# Tuning a nanobody against a DUF448 protein

A binder that spans helices, strands and loops has to solve two chemical problems at once. It must cover oily side chains without leaving gaps, and it must offer hydrogen bonds to the polar groups it takes away from water. Our site, on a bacterial DUF448 domain-containing protein, poses both: leucines, methionines and prolines lie among serines, threonines, arginines and exposed backbone. Every structure and binding outcome here is a computer prediction, and none comes from an experiment.

The target sequence: MSMKRAVPVRLCIGCGGRDAQSRLLRFTVGAGGTLMPGSGNGRGGYLHPQRRCVQAFATARTRFVRSLGVVVSREMRERYATLLEHSATLLP

The starting nanobody: QVQLQESGGGLVQAGGSLRLSCAASGRTFSAYIMGWFRQAPGKEREFVAAVSSSGRATYNADSVKGRFTISRDNAKNTVSLQMNSLKPEDTAVYYCAAFLISRRRGGLLAYWGQGTQVTVSS

The predicted pose of the binder on its target:
């Protein structure tokens, strides 16, 4: 039995639960508060690849996004959520 | 593993139109979220538009809303960006990107094309 290095634990910004980073979708906040899939320069966050977590993020009050360090409007969160929800790989 | 090749860039006068195309080769195109990004000299790379894996949902940056339309053809393994009413501010290298949501590997995998230059003269 071999010891593996610990996988980082991150907060899902949708449900507030902590999980291994490997189970979460990374996003980055770009210019104008636009959300981009994946890693990049700047602040970002993590979401479980589940519809309920994506929807909770889209509808959350702004004060619940403090882990991002920037304000991201509901409009921008809803646009990003819609993109993810129409992807075949999200779980219910 | 997907490989992406952009085409359709060039020089165009303000007010004109261009259509960018991105051909994907490799595994399962229909599983990827596809997008276009751009980078002007001295600026950070900027999101332009994205389309869901099914093609049913699109998402555009505010700076191009109403002027640019992303679309995909899963039968041909292509994604396109129709750019209308072009402005000098649209001058940039445009990159095609593919994103895969991977629960097994964790997170979001990203693949990038080499870019195609779009230059809009006044």
């Amino acid at each position: 039995m071999s010891m593996k290095r610990a996988v980082p634990v991150r907060l899902c910004i949708g449900c507030g639960g902590r999980d291994a980073q490997s189970r979460l979708l990374r996003f980055t906040v770009g210019a104008g508060g636009t959300l981009m899939p994946g890693s990049g320069n700047g602040r970002g966050g993590y979401l479980h690849p589940q519809r309920r977590c994506v929807q909770a993020f889209a509808t959350a009050r702004t004060r619940f996004v403090r882990s991002l360090g920037v304000v991201v409007s509901r409009e921008m969160r809803e646009r990003y959520a819609t993109l993810l929800e129409h992807s075949a790989t999200l779980l219910p | 593993q997907v490989q992406l090749q952009e085409s359709g860039g060039g020089l165009v006068q303000a007010g004109g139109s261009l259509r960018l195309s991105c051909a994907a080769s490799g595994r399962t195109f229909s599983a990827y979220i596809m997008g276009w990004f751009r980078q002007a000299p001295g600026k950070e790379r900027e999101f332009v538009a994205a389309v869901s894996s099914s093609g049913r949902a699109t998402y555009n940056a505010d700076s191009v809303k109403g002027r640019f339309t992303i679309s995909r053809d899963n039968a041909k393994n292509t994604v396109s960006l129709q750019m209308n009413s072009l402005k000098p501010e649209d001058t940039a290298v445009y990159y095609c990107a593919a994103f895969l949501i991977s629960r097994r590997r964790g997170g979001l995998l990203a693949y990038w094309g080499q870019g195609t230059q779009v230059t809009v003269s006044s």

Residues are numbered sequentially along each chain, not by an antibody scheme. CDR1, CDR2 and CDR3 are the nanobody's binding loops, and all mutations are in the nanobody. Each design is built on and compared with the template, the best design so far, beginning with the starting sequence.

Design 1. Q: What does Phe99Lys do in CDR3? A: Computed binding goes down sharply. In the template, Phe99 rests against the target's Pro37, a natural pairing of an aromatic face with a nonpolar ring. With lysine, no reliable bound pose emerges. A flexible, charged side chain is probably a poor cover for this patch.

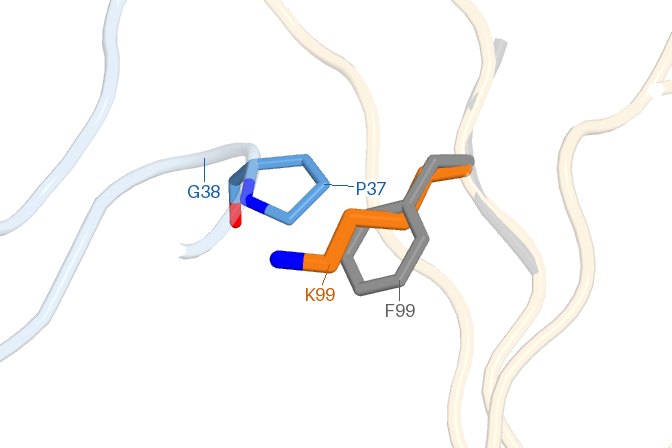
Phe99Lys, laid onto the template's pose near target Pro37 and Gly38, with the old side chain gray, the new one orange and target residues blue, as in all close-ups. In every panel, a dashed line is a polar contact in that particular model; a bond that most other predictions lack is treated as absent in the text.

Design 2. Q: How about Ser53Trp + Ser54Thr in CDR2, with Phe99Tyr? A: Computed binding falls a long way. The template's Ser53 and Ser54 hydrogen bond to the target backbone at Ala88 and His86, respectively, around the end of a helix. Tryptophan may be too bulky there, but the variant has no trustworthy pose, and the three mutations cannot be judged separately.

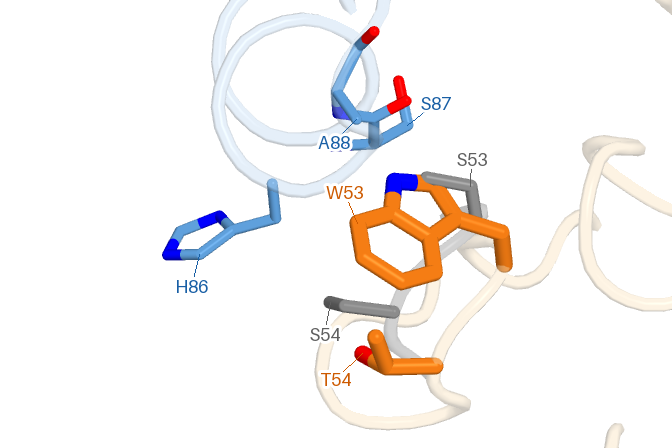
Ser53Trp + Ser54Thr beside target His86, Ser87 and Ala88.

Design 3. Q: What happens with Arg56Ala in CDR2? A: Computed binding stays about level, and the template is kept. Arg56 only grazes the target's His86. Alanine packs against that histidine, and the nanobody's Ser54 gains a backbone-to-backbone hydrogen bond with it. Arginine's length and charge seem to contribute little here.

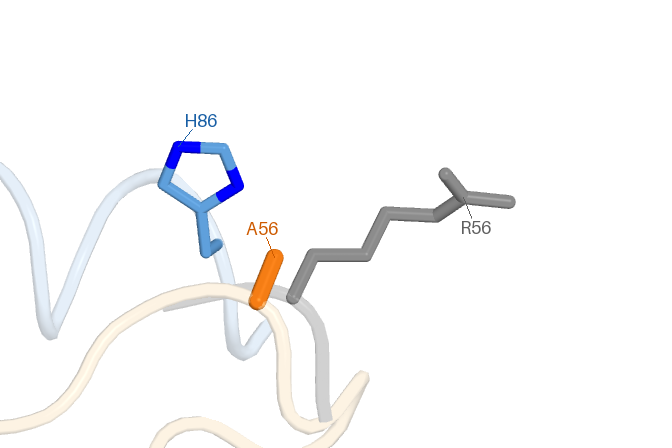
Arg56Ala next to target His86.

Design 4. Q: And Ala110Gln, in CDR3? A: Computed binding goes up, making this the new template. Ala110 has no lasting contact with the target, while the longer glutamine just reaches the loop at Gly38 and Ser39. A neutral amide plausibly suits that exposed, polar stretch, though so light a touch does not fully explain the gain.

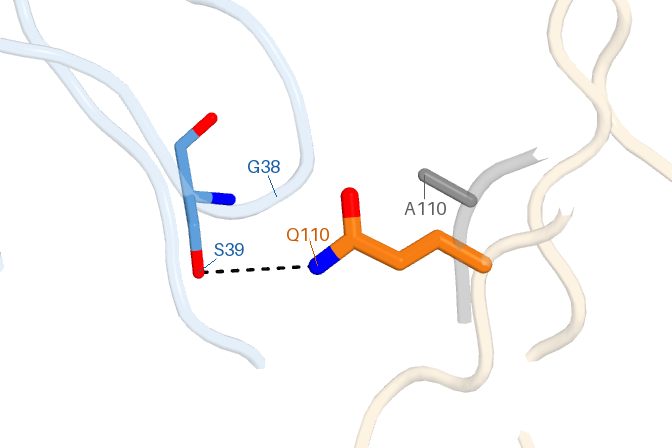
Ala110Gln with target Gly38 and Ser39.

Design 5. Q: What comes of Leu108Val, also in CDR3? A: Computed binding goes up, and the mutation joins Gln110 in the template. Leu108 lies against the target's Leu25 and Pro37; valine sits against Pro37 and Gly38. The nanobody's Ala50, Tyr59 and Phe99 also pick up contact with target Met36. A shorter side chain that is still hydrophobic may let the surrounding surface settle closer to this strand.

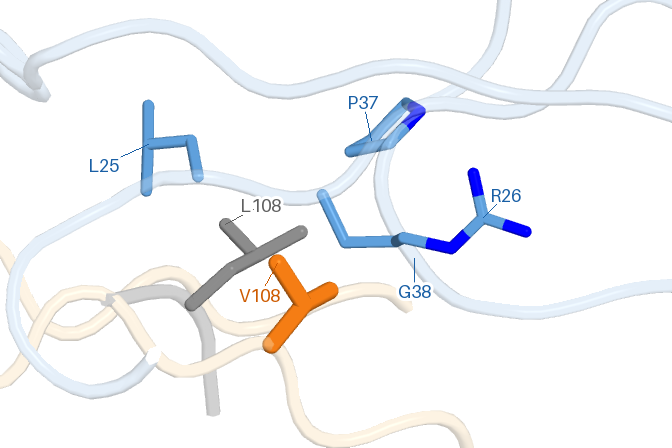
Leu108Val among target Leu25, Arg26, Pro37 and Gly38.

Design 6. Q: What about Ser52Thr in CDR2, with Arg103Tyr + Arg105Pro in CDR3? A: Computed binding drops steeply. In the template, Ser52 touches the target's His86, and Arg105 brushes Ser22 and Arg23. Arg103 lies along target Thr89 and Leu91 and hydrogen bonds to the Ala88 backbone. The variant cannot be placed with confidence. Proline might distort CDR3, but either of the other mutations could be responsible.

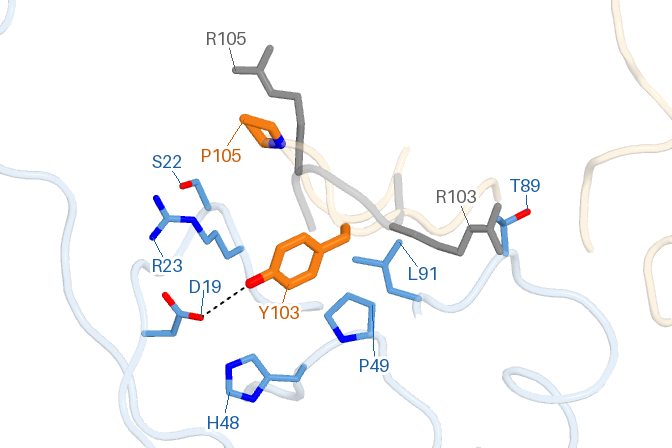
Arg103Tyr + Arg105Pro near target Ser22, Arg23, Thr89 and Leu91.

Design 7. Q: How does Arg56Gly fare? A: Computed binding is essentially unchanged, so the template stays. Arg56 packs on the target's His86 in this template, and glycine keeps only a faint contact. Elsewhere, the nanobody's Lys65 gains a salt bridge to target Glu75, while Gln110 loses its packing on Gly38. As with alanine, the arginine side chain looks dispensable.

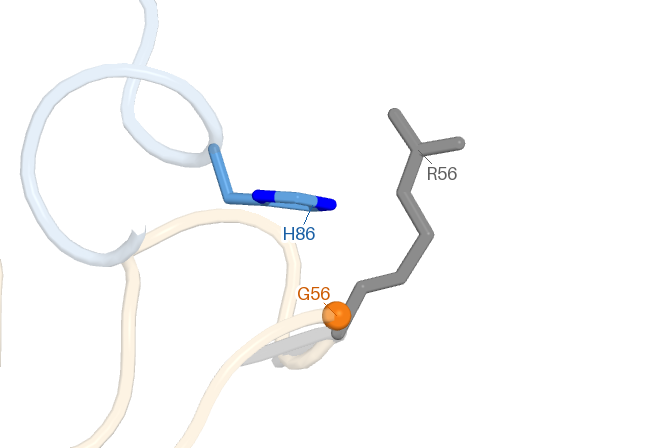
Arg56Gly beside target His86.

Design 8. Q: What follows from Val51Thr + Ser53Lys in CDR2, plus Arg103Lys? A: Computed binding goes down. Position 51 skims the target's Leu83 either way. Lys53 retains some hydrogen bonding to Ser87, and Lys103 still lies on Thr89 and Leu91 but lacks arginine's bond to the Ala88 backbone. The nanobody's Ser54 also loses its bonds to His86, and Ala50 leaves Leu83. The thinner hydrogen bonding may explain the decline, though no mutation is isolated.

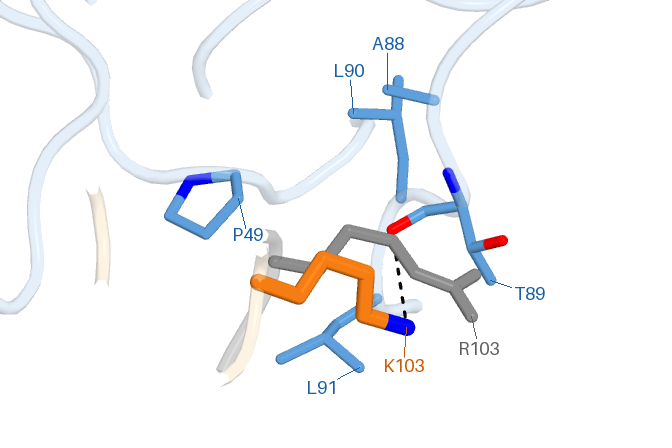
Arg103Lys among target Pro49, Ala88, Thr89, Leu90 and Leu91.

Design 9. Q: What does Ser53Gln do alone? A: Computed binding goes down by a wide margin. Ser53 hydrogen bonds to the backbone of the target's Ser87. Glutamine still bonds with that residue, but the backbone links go, as do those between neighboring Ser54 and target His86. The nanobody's Ile101 also comes off Pro37. Polarity is apparently not enough: a short side chain probably lets CDR2 lie close to the helix end.

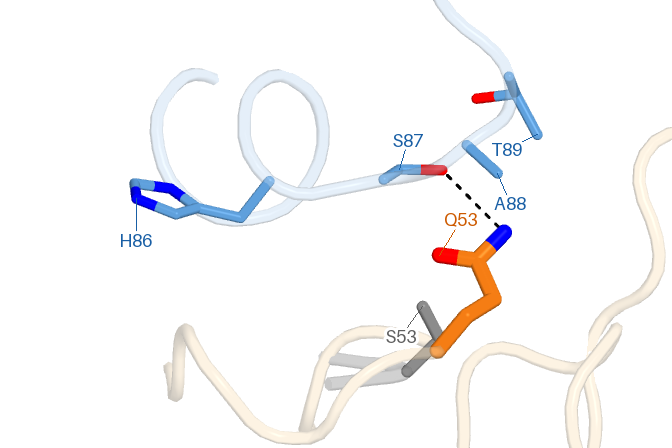
Ser53Gln near target His86, Ser87, Ala88 and Thr89.

Design 10. Q: How does CDR2 take Ser52Asn + Ala57Pro + Tyr59Phe? A: Computed binding is far lower. In the template, Ser52 and Ala57 meet the target's His86, with Ala57 also on Thr82. Tyr59 packs on Thr34, Met36 and Arg79 and hydrogen bonds to the Leu35 backbone. Phenylalanine lacks tyrosine's hydroxyl, and proline constrains the loop, but without a dependable pose these remain only possible causes.

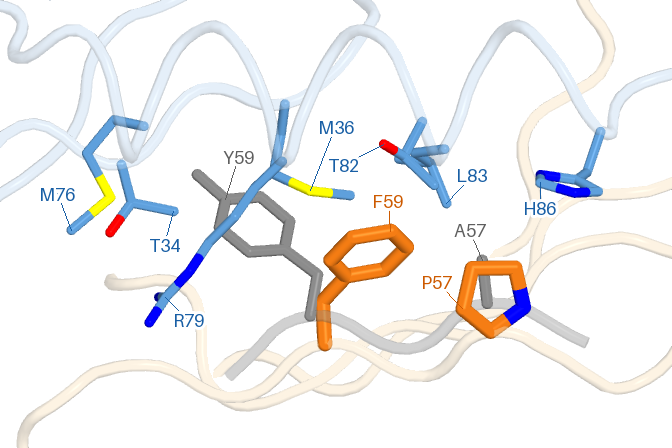
Tyr59Phe + Ala57Pro with target Thr34, Met36, Arg79, Thr82 and His86.

Design 11. Q: What is the effect of Ile101Leu + Ser102Phe + Arg103Ile in CDR3? A: Computed binding goes up, and all three enter the template. Ile103 gives up arginine's hydrogen bond and nestles against the target's Pro49, Ala88, Leu90 and Leu91. Where Ile101 packs on Leu25, Pro37 and Thr89, Leu101 makes only light contacts, and Phe102 grazes Leu25, whereas serine has no steady partner. The nanobody's Ser53 and Gly107 gain hydrogen bonds to the backbone of His86 and Leu24, respectively, and Gln110 packs on Ser39. Isoleucine's fit to an oily patch is an appealing explanation, but the credit belongs to the trio.

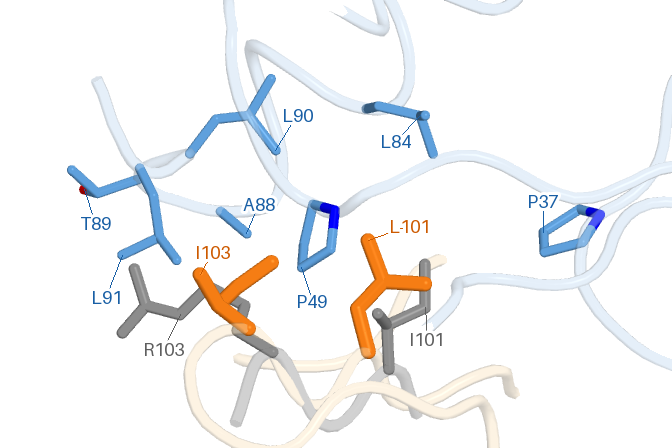
Arg103Ile + Ile101Leu among target Pro37, Pro49, Leu84, Ala88, Leu90 and Leu91.

Design 12. Q: What about Phe99Ile + Val108Ala + Gln110Asp in CDR3? A: Computed binding goes down heavily. Ile99 still meets the target's Pro37, but Ala108 abandons valine's contacts with Leu25, Pro37 and Gly38, merely brushing Ser39. Asp110 hydrogen bonds to Ser39 without glutamine's packing or backbone bond. The nanobody shifts, rearranging CDR2's hydrogen bonds and lifting framework Phe37 off target Met36. Too little nonpolar bulk over the strand is a plausible cause.

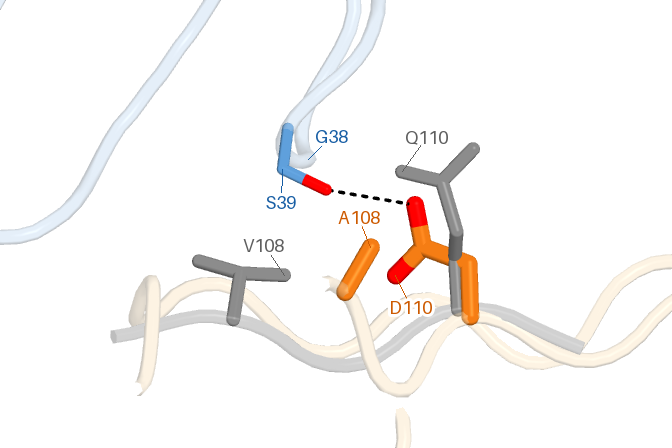
Val108Ala + Gln110Asp near target Gly38 and Ser39, with the old binder laid onto the new pose.

Design 13. Q: Where does Ala50Gly + Ser53Arg + Phe99Leu lead? A: To a large fall in computed binding. Gly50 loses alanine's contact with the target's Leu83, and Leu99 hardly reaches Pro37. Arg53 holds on to Ser87, but neither it nor Ser54 hydrogen bonds to His86, and Ala57 leaves Thr82. All three sites lose something, and the loosening of Ser54 echoes lysine and glutamine at position 53.

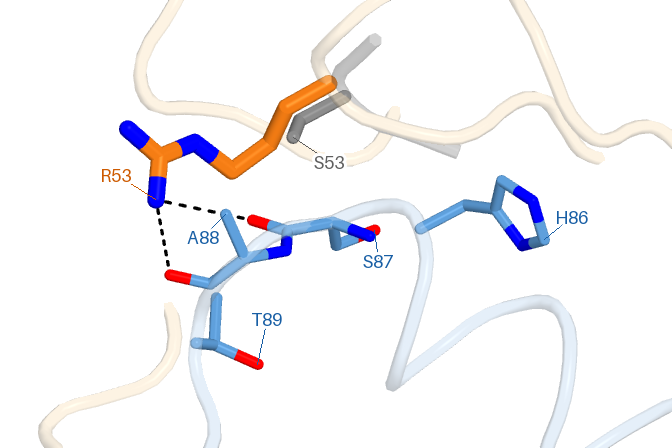
Ser53Arg beside target His86, Ser87, Ala88 and Thr89.

Design 14. Q: What does Ala31Leu do in CDR1? A: Computed binding holds roughly steady, and the mutation is not kept. Alanine and leucine both make only glancing contact with the target's Ser87. At this edge of the interface, the extra hydrophobic bulk seems to find nothing to cover.

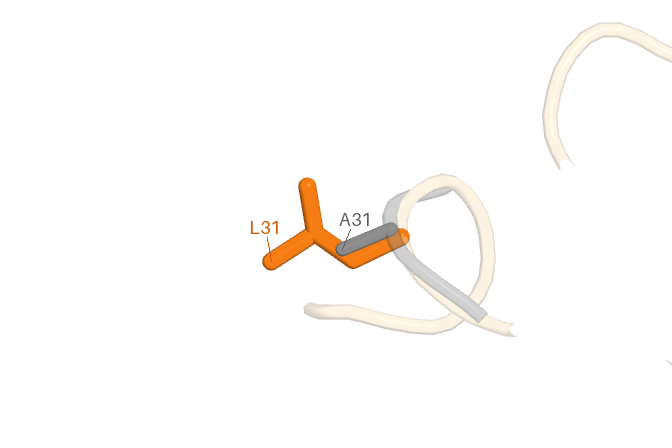
Ala31Leu, with no target residue close enough to be drawn.

Design 15. Q: And Ala57Tyr + Phe99Gln + Val108Asp? A: Computed binding goes down a great deal. Tyr57 adds the target's Leu83 to alanine's contacts with Thr82 and His86, and Gln99 stays on Pro37, but Asp108 has no stable partner. The pose moves: framework Asp62 gains a salt bridge to target Arg79, while Ser53, Ser54 and Arg56 lose contacts with His86. A carboxylate is likely ill suited to valine's nonpolar site, although the other mutations may share the blame.

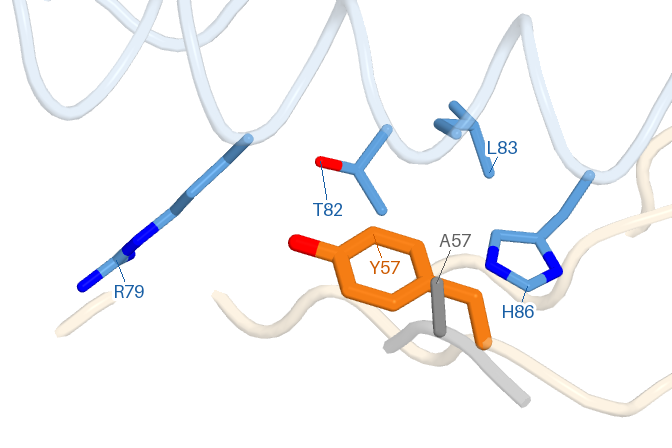
Ala57Tyr with target Arg79, Thr82, Leu83 and His86.

Design 16. Q: What happens with Ser54Asn? A: Computed binding barely moves, so Ser54 remains. Asparagine preserves serine's hydrogen bonds to the backbone of the target's His86, and adds packing and further bonding with that residue. Framework Glu44 also gains a hydrogen bond to target Asn41. The additions bring no clear benefit, perhaps because exposed polar groups bond just as readily with water.

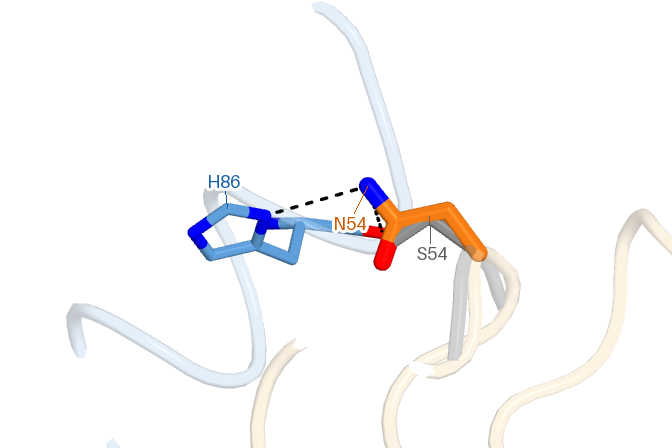
Ser54Asn next to target His86.

Design 17. Q: How do Arg56Phe + Ala57Ser + Leu101Met fare together? A: Computed binding is much reduced. Phe56 and Ser57 keep their predecessors' contacts on the target helix, and Met101 packs on Leu25 and Leu84 more firmly than leucine does. The nanobody's Ile103, however, slips off target Pro49 and Leu90 and onto Thr89. That may matter, but the contacts do not clearly account for so large a drop.

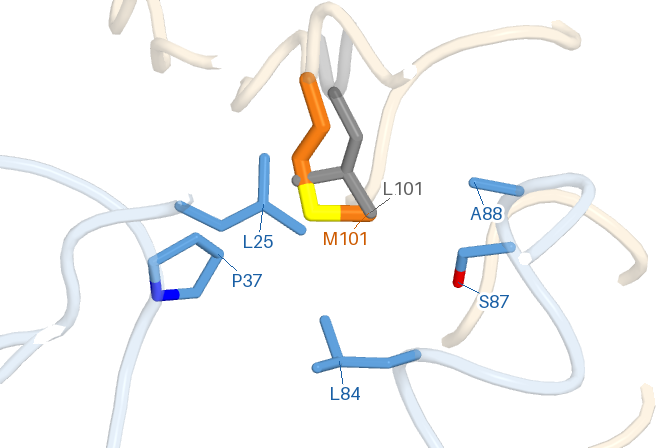
Leu101Met among target Leu25, Pro37, Leu84, Ser87 and Ala88.

Design 18. Q: What comes of Ile33Phe + Ser53Ala + Arg105Asp, one in each CDR? A: Computed binding goes down markedly. The template's Ile33 packs on the target's Leu83 and Ser87, Ser53 bonds to the His86 and Ser87 backbone, and Arg105 skims Ser22 and Arg23. No convincing pose is found for the variant. Crowding by phenylalanine, loss of the serine hydroxyl and the charge reversal could each contribute.

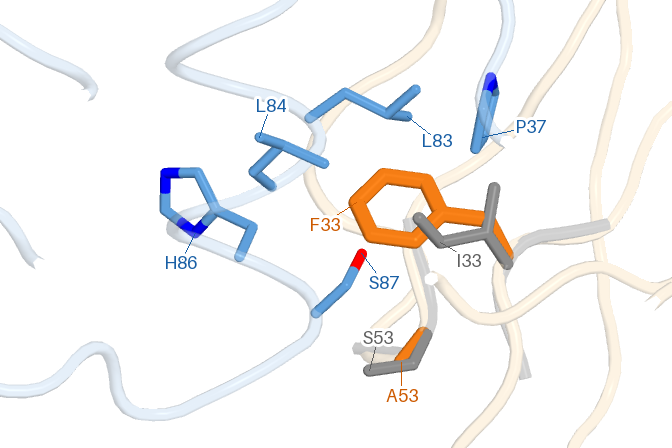
Ile33Phe + Ser53Ala, laid onto the template's pose near target Pro37, Leu83, Leu84, His86 and Ser87.

The best design overall is design 11, carrying Ile101Leu + Ser102Phe + Arg103Ile + Leu108Val + Ala110Gln, all in CDR3. Its computed binding is far above that of the starting nanobody, and its interface is predicted with confidence.

Its sequence: QVQLQESGGGLVQAGGSLRLSCAASGRTFSAYIMGWFRQAPGKEREFVAAVSSSGRATYNADSVKGRFTISRDNAKNTVSLQMNSLKPEDTAVYYCAAFLLFIRRGGVLQYWGQGTQVTVSS

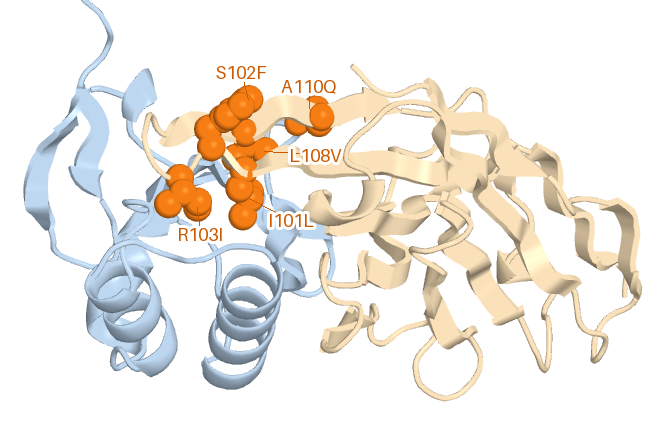
The whole final complex, with the target pale blue, the nanobody pale orange and side chains that differ from the start as orange spheres.

So what does this target want? Over the strand carrying its Met36 and Pro37, the predictions favor nonpolar cover: the nanobody's Phe37 and Phe47 on the methionine, and Phe99 and a compact Val108 on the proline. Beside them, neutral, polar Gln110 meets target Ser39, and Tyr59 bonds to the Leu35 backbone. Hydrophobic Ile103 fits against target Pro49, Leu90 and Leu91, though it is tested only together with Leu101 and Phe102.

Along the target helix, the favored design sets Ile33 and Ala50 against Leu83, and Ala57 against Thr82 and His86. At the helix end, the predictions favor small hydrogen-bonding side chains: serine at nanobody position 53, and serine or asparagine at 54. There is more freedom at position 31, which accepts leucine, and at 56, which accepts alanine or glycine.

The clearest things to avoid are lysine at 99 and glutamine at 53, each of which sharply lowers computed binding by itself. Every other replacement at those positions, and alanine or aspartate at 108, also appears in a design with lower computed binding, though always alongside other mutations. Above all, the predictions favor keeping CDR2 bonded to the target backbone while CDR3 fits closely over the nonpolar surface.